# Reading a minibinder's interface with a Nonomuraea sensor domain protein

The target is a sensor domain-containing protein from Nonomuraea, possibly a single domain of it. Its binding site is a surface of strands and flanking loops that mixes hydrophobic, polar and charged side chains.

Target sequence: MMKTGIALAAATATLAWGVPAQAASSALPKGFLLTEAAARGPHKDVERWKISDARTAGLLLDPCEHRYWSGKKATDRGRIASRTIVKTVEVESWGEQVALYRDVKAARTVMKGVRADLKRCAVGGDDFLKSTYTSRPLKVGDEGIRAVHRDFEGSIRFVAVRRGAAVLIYMEVGDSGRGLPVKDFRTQVKQAGTMATRVCGLPEARCEKA

Starting binder, 72 residues: MKYTVKELIARLFESGRGGADLEDIMEALEAYETSKTLRDALRLRRMVYRHFPEEFPVFIEALEALIDEAAE

Predicted complex (target, then binder):
Amino acid sequence: MMKTGIALAAATATLAWGVPAQAASSALPKGFLLTEAAARGPHKDVERWKISDARTAGLLLDPCEHRYWSGKKATDRGRIASRTIVKTVEVESWGEQVALYRDVKAARTVMKGVRADLKRCAVGGDDFLKSTYTSRPLKVGDEGIRAVHRDFEGSIRFVAVRRGAAVLIYMEVGDSGRGLPVKDFRTQVKQAGTMATRVCGLPEARCEKA
Amino acid sequence: MKYTVKELIARLFESGRGGADLEDIMEALEAYETSKTLRDALRLRRMVYRHFPEEFPVFIEALEALIDEAAE
Repeated sequence: MMKTGIALAAATATLAWGVPAQAASSALPKGFLLTEAAARGPHKDVERWKISDARTAGLLLDPCEHRYWSGKKATDRGRIASRTIVKTVEVESWGEQVALYRDVKAARTVMKGVRADLKRCAVGGDDFLKSTYTSRPLKVGDEGIRAVHRDFEGSIRFVAVRRGAAVLIYMEVGDSGRGLPVKDFRTQVKQAGTMATRVCGLPEARCEKA
Repeated sequence: MKYTVKELIARLFESGRGGADLEDIMEALEAYETSKTLRDALRLRRMVYRHFPEEFPVFIEALEALIDEAAE
């Protein structure tokens, strides 16, 4: 079960905390994310799962840190809903995030900003925490990015895709490949492609003529 | 009463378990406190698991609180 104050089952409080009339509570149905059934179902002993419906959650890909891309910030004010799922097993982690925006322009603005941040903050941190981002375009959905964050502990692969007014992010943390060959992103690209189609079942994604 | 990651680090220093790995973990915690990103919370979790595996069970609830905070 999600934390008591956040789950849909505690939803008289949690959904009341949400944005009632404007959030369009129907925007992300329960079970909508690809990993959500596994996240809500029985877990292996070594698995830890988190599900968050917070519209304010930072994007999983936020290269300049400090939550520049959060629903609380002016930079991401157009976000109307999001759901974030994180799985951890030992040293590895996986993330799935879907963020819906009020219109296609708002979602495009987020993707443009994330691309700019991947360049501006391509090198970050000090001393042993020094890290880098590298990225390339990805032809999935309407526009996409594949990126790698690297530091002394390993790498994180990201796939970020826009389809209409939706932004979809898949994250994988571990000792996996450090370059940008698309074969290293195969699972995340498949997930993003599947979700890019699935989000178009939501009117809020505005996939037609969007 | 539950301990924070910072308090658990302090207890390890007091118990003689300090050293370069624990200092690095403290710096990673400070990086998370500045960034508040899931990336940094997960990195901190990995460092504790990798370098202090015997103590990791004591850290689990405090680390998951950071991951929850980062995900909200």

The binder's helix 3 lies across the strands and reaches the acidic target residues Glu90, Asp151 and Glu153. Helix 2 meets target Phe128, and helix 4 runs past target Arg48 and Lys50.

All structures and binding effects here come from a prediction model, not from experiments. Each variant makes one substitution in the parent, the best design up to that point.

## Helix 2 and the middle of helix 3

Q: In which direction does predicted affinity move with Glu27Arg, in helix 2?

A: Sharply upward, and this variant becomes the parent. Both side chains rest against target Phe128. Elsewhere, binder Leu42 gains contact with target Met171, and binder Arg45 gains a hydrogen bond to target Thr88. Since Phe128 adjoins the target's acidic Asp127, shedding a negative charge may be what helps.

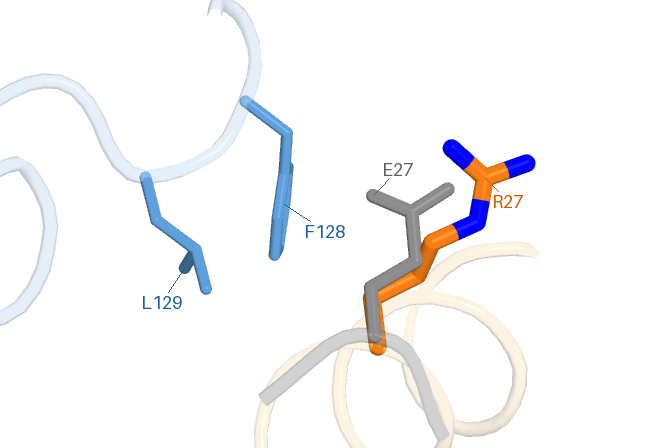
Glu27Arg is shown with the old side chain in gray, the new one in orange, and target Phe128 and Leu129 in blue. Only one of the repeated predictions is pictured each time, with dashes for its possible hydrogen bonds; the discussion ignores those that don't recur across predictions.

Q: With Leu42Pro, in helix 3, is modelled binding tightened or loosened?

A: Greatly loosened, by the look of it. Leucine nestles against target Val86, Ser93 and Met171, whereas the proline variant cannot be placed reliably on the target. Proline lacks the backbone hydrogen that helices use for bonding, so it probably disturbs the helix as well as the packing.

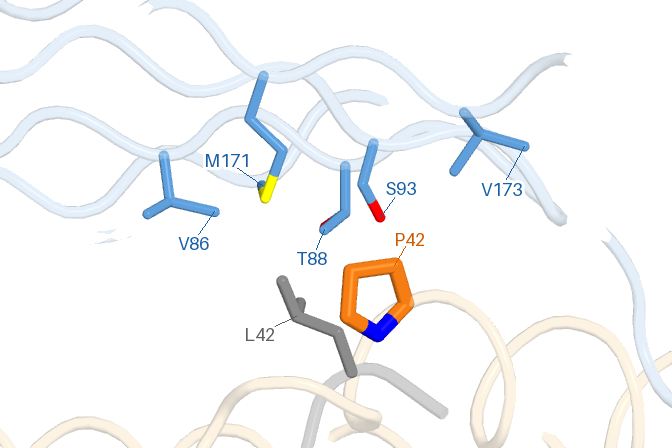
Leu42Pro is overlaid on the parent's pose beside target Val86, Ser93 and Met171.

Q: Does Leu42Gln improve complementarity at the interface?

A: No, predicted binding worsens greatly. Leucine's contacts give way to an uncertain binding arrangement. Glutamine suits helices but is polar, which suggests that the patch around target Val86 and Met171 needs a hydrophobic partner.

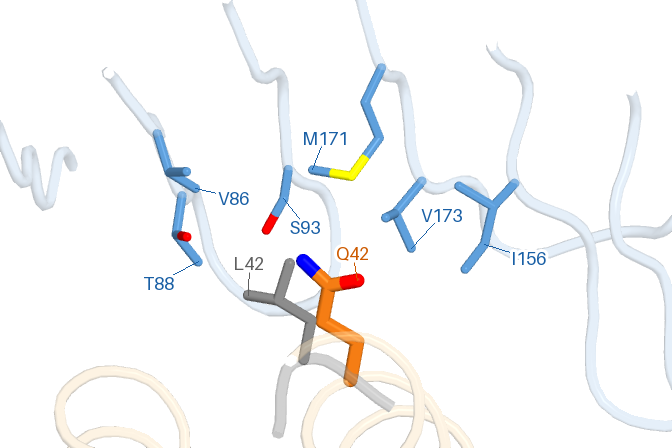
Leu42Gln is shown with target Val86, Ser93, Met171 and their neighbours.

Q: What is the expected affinity change for Arg27Tyr, in helix 2?

A: None to speak of, so the parent keeps arginine. Tyrosine also leans on target Phe128, and a positive charge here appears unnecessary. The links from binder Leu42 to target Met171 and from binder Arg45 to target Thr88's hydroxyl disappear at no evident cost, so they are unlikely to explain the benefit of Glu27Arg.

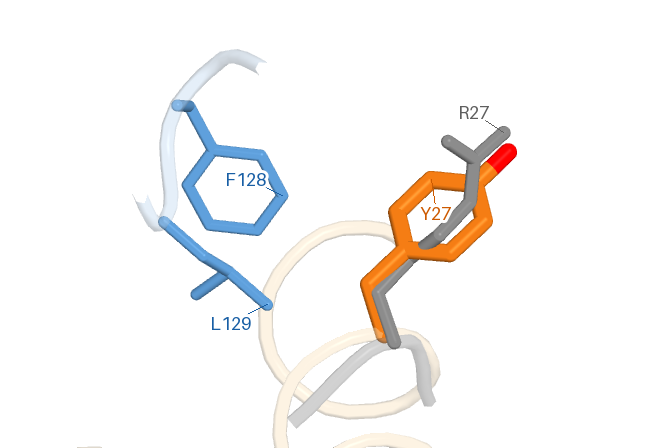
Arg27Tyr appears beside target Phe128 and Leu129.

Q: Could you tell me whether Ala28Val, also in helix 2, improves predicted affinity?

A: No, predicted affinity drops. Alanine has no consistent contact with the target, while valine reaches target Phe152. That added contact does not explain the loss, though valine's branched shape may crowd the site or sit poorly in the helix.

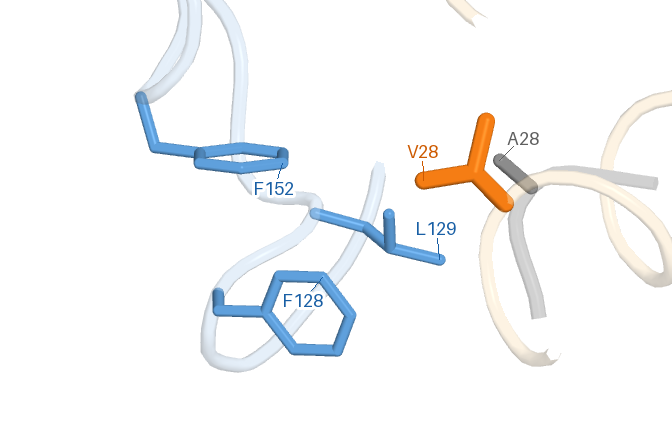
Ala28Val is shown with target Phe128, Leu129 and Phe152.

## Polar contacts across helices 2, 3 and 4

Q: How does the Asp68Tyr variant, altered in helix 4, bind compared with the parent?

A: It is predicted to bind more weakly. Aspartate forms a salt bridge with target Lys50, and tyrosine keeps the contact without the charge pairing. Binder Glu72 picks up a bridge to that lysine, apparently without making up the difference, and binder Arg45 loses its hydrogen bond to target Thr88.

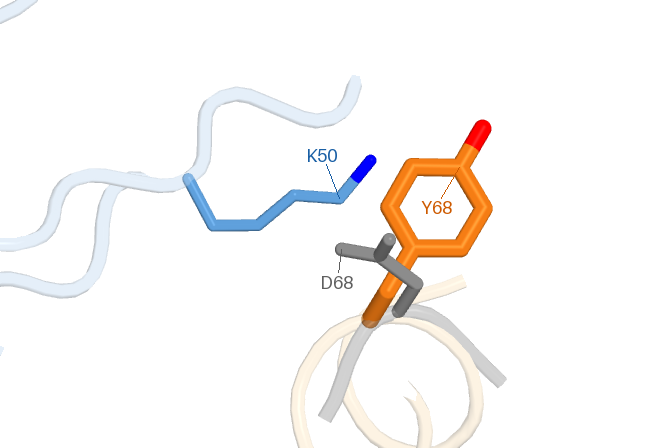
Asp68Tyr appears next to target Lys50.

Q: Which way does computed affinity move with Arg45Leu, in helix 3?

A: Steeply downward. Arginine lies against target Thr88 and hydrogen-bonds to both that residue and the backbone of target Glu90. With leucine, the model finds no dependable placement for the binder, plausibly because this shorter side chain cannot donate hydrogen bonds.

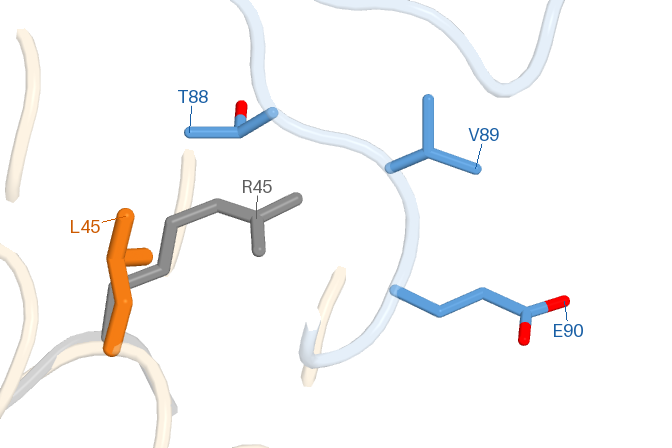
Arg45Leu is overlaid on the parent's pose near target Thr88, Val89 and Glu90.

Q: Does Ile60Glu, in helix 4, tighten or loosen modelled binding?

A: It appears to tighten it, and this variant becomes the parent. Isoleucine simply touches target Arg48, whereas glutamate forms a salt bridge with it. That pairing probably accounts for the gain, which comes even as binder Leu42 leaves target Met171 and binder Arg45 drops its hydrogen bond to target Thr88.

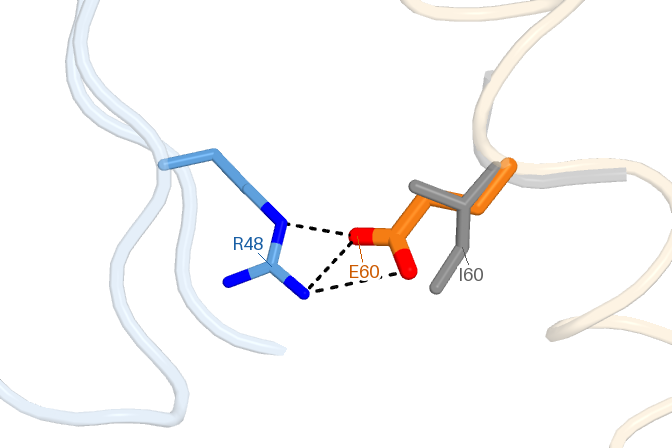
Ile60Glu is shown beside target Arg48.

Q: Does Arg27Lys, in helix 2, make the interface more complementary?

A: No, predicted binding is essentially unchanged, and arginine stays. Lysine contacts target Phe128 as arginine does. With arginine, tyrosine and lysine all faring alike, the simplest reading is that this position benefits from losing glutamate's charge.

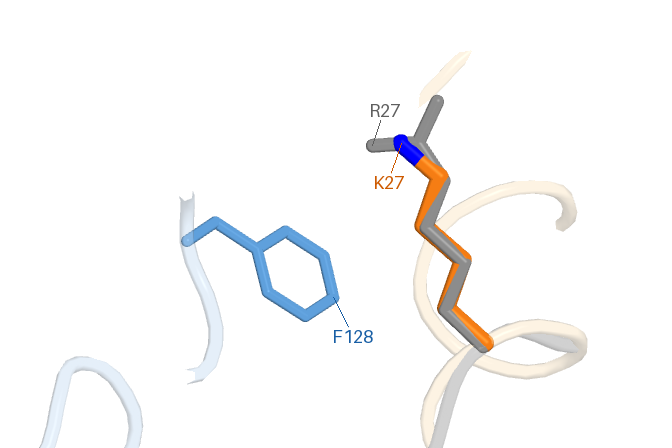
Arg27Lys appears next to target Phe128.

## The arginines of helix 3

Q: What affinity change is expected for Arg50Glu?

A: A large decrease. Arginine makes a salt bridge with target Glu153 and a hydrogen bond to its backbone. Glutamate loses both and, although it touches target Val91, puts a negative charge near Glu153. Repulsion is a likely cause, and binder Arg39 and Arg46 also lose contact with target Ile156 and Val173, respectively.

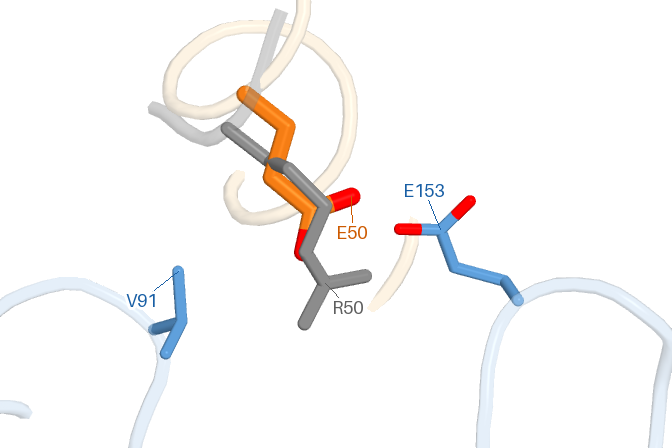
Arg50Glu is shown with target Val91 and Glu153.

Q: Would you say that Arg45Asn improves affinity?

A: No, predicted affinity falls a long way. Asparagine keeps the hydrogen bond to the backbone of target Glu90 but no longer rests on target Thr88. Nearby packing shifts too, with binder Leu42 trading target Val86 for Ser93 and Met171. Taken with the leucine variant, this suggests that position 45 needs arginine's reach as well as its hydrogen bonding.

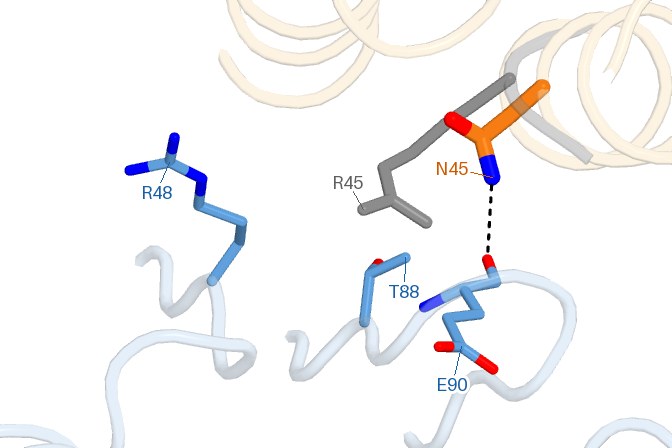
Arg45Asn appears with target Arg48, Thr88 and Glu90.

Q: How does binding of the Arg43Pro variant compare with the parent's?

A: It is predicted to be far weaker. Arginine pairs with target Asp151 and lies against target Glu153, while the variant has no trustworthy bound position. Either the lost salt bridge or a distorted helix could be responsible, and this variant alone cannot separate them.

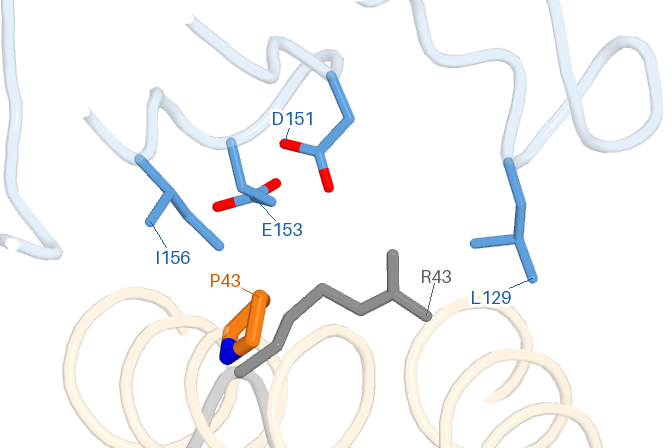
Arg43Pro is shown near target Asp151, Glu153 and Ile156.

## The end of helix 4 and the loop contacts of helix 3

Q: In which direction does predicted affinity move with Ala71Leu, in helix 4?

A: Upward, and this variant becomes the parent. Alanine offers only a backbone hydrogen bond to target Ser52. Leucine keeps it and also settles against target Lys50, Thr84 and Val86, while binder Leu42 gains contact with target Ser93. The larger side chain probably covers surface that alanine leaves exposed.

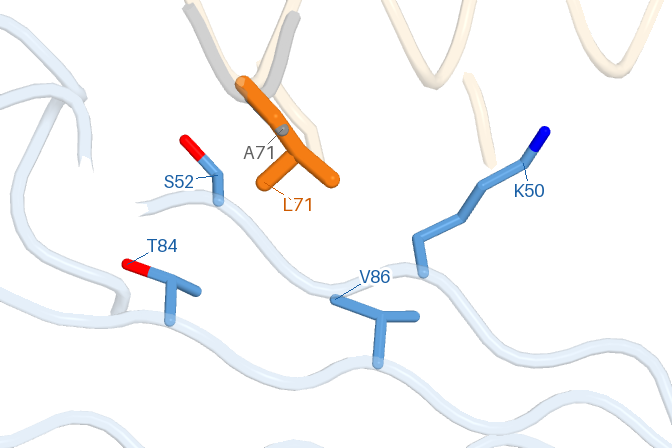
Ala71Leu appears with target Lys50, Ser52, Thr84 and Val86.

Q: With Arg43Val, in helix 3, is modelled binding tightened or loosened?

A: Seemingly neither, so arginine remains. Valine gives up the salt bridge to target Asp151 and only grazes that residue and target Ile156. Binder Arg46 now pairs with Asp151, which may compensate. Since arginine is replaceable here, the proline result more likely reflects damage to the helix.

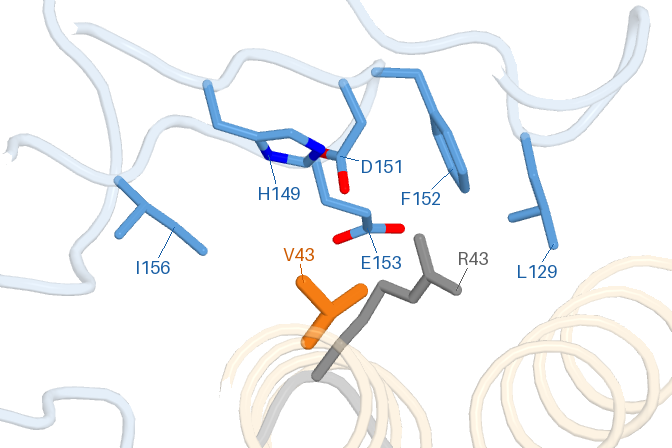
Arg43Val is shown with target Asp151, Glu153, Ile156 and their neighbours.

Q: Does Tyr49Arg, in helix 3, improve the fit to the target?

A: No, predicted binding is about the same, and tyrosine stays. Both side chains lie against target Glu90 and Val91, and arginine adds a salt bridge to Glu90. The contacts do not explain why this brings no benefit.

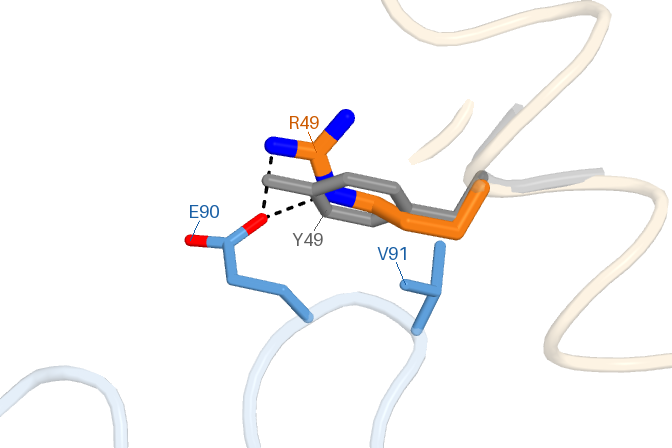
Tyr49Arg appears beside target Glu90 and Val91.

## The whole interface

The best design carries Glu27Arg, Ile60Glu and Ala71Leu. It ranks far above the start in predicted binding, and its interface is modelled with confidence.

Final binder: MKYTVKELIARLFESGRGGADLEDIMRALEAYETSKTLRDALRLRRMVYRHFPEEFPVFEEALEALIDEALE

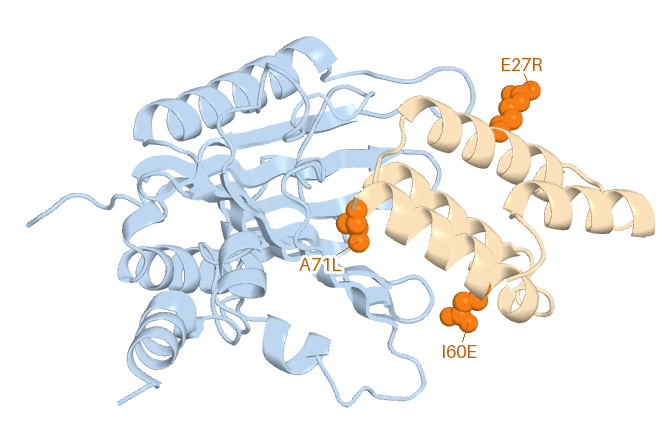
The final complex shows the target in pale blue and the binder in pale orange, with binder Arg27, Glu60 and Leu71 as orange spheres.

The predictions favor an intact helix 3 as the core of the interface. It carries hydrophobic Leu42 against target Val86, long, hydrogen-bonding Arg45 at target Thr88 and Glu90, and positive Arg50 opposite target Glu153. Binder positions 43 and 49 are more tolerant, accepting valine and arginine, respectively.

On helix 4, they favor acidic side chains at 60 and 68, facing target Arg48 and Lys50, and leucine over alanine at 71. On helix 2, arginine, lysine or tyrosine serves at 27 against target Phe128. Binder Arg27 also pairs with target Asp127 in the final model, consistent with glutamate being a poor match there.

The choices to avoid, by these predictions, are proline within helix 3, glutamate at 27 or 50, a polar residue at 42, a shorter one at 45, valine at 28 and loss of the negative charge at 68.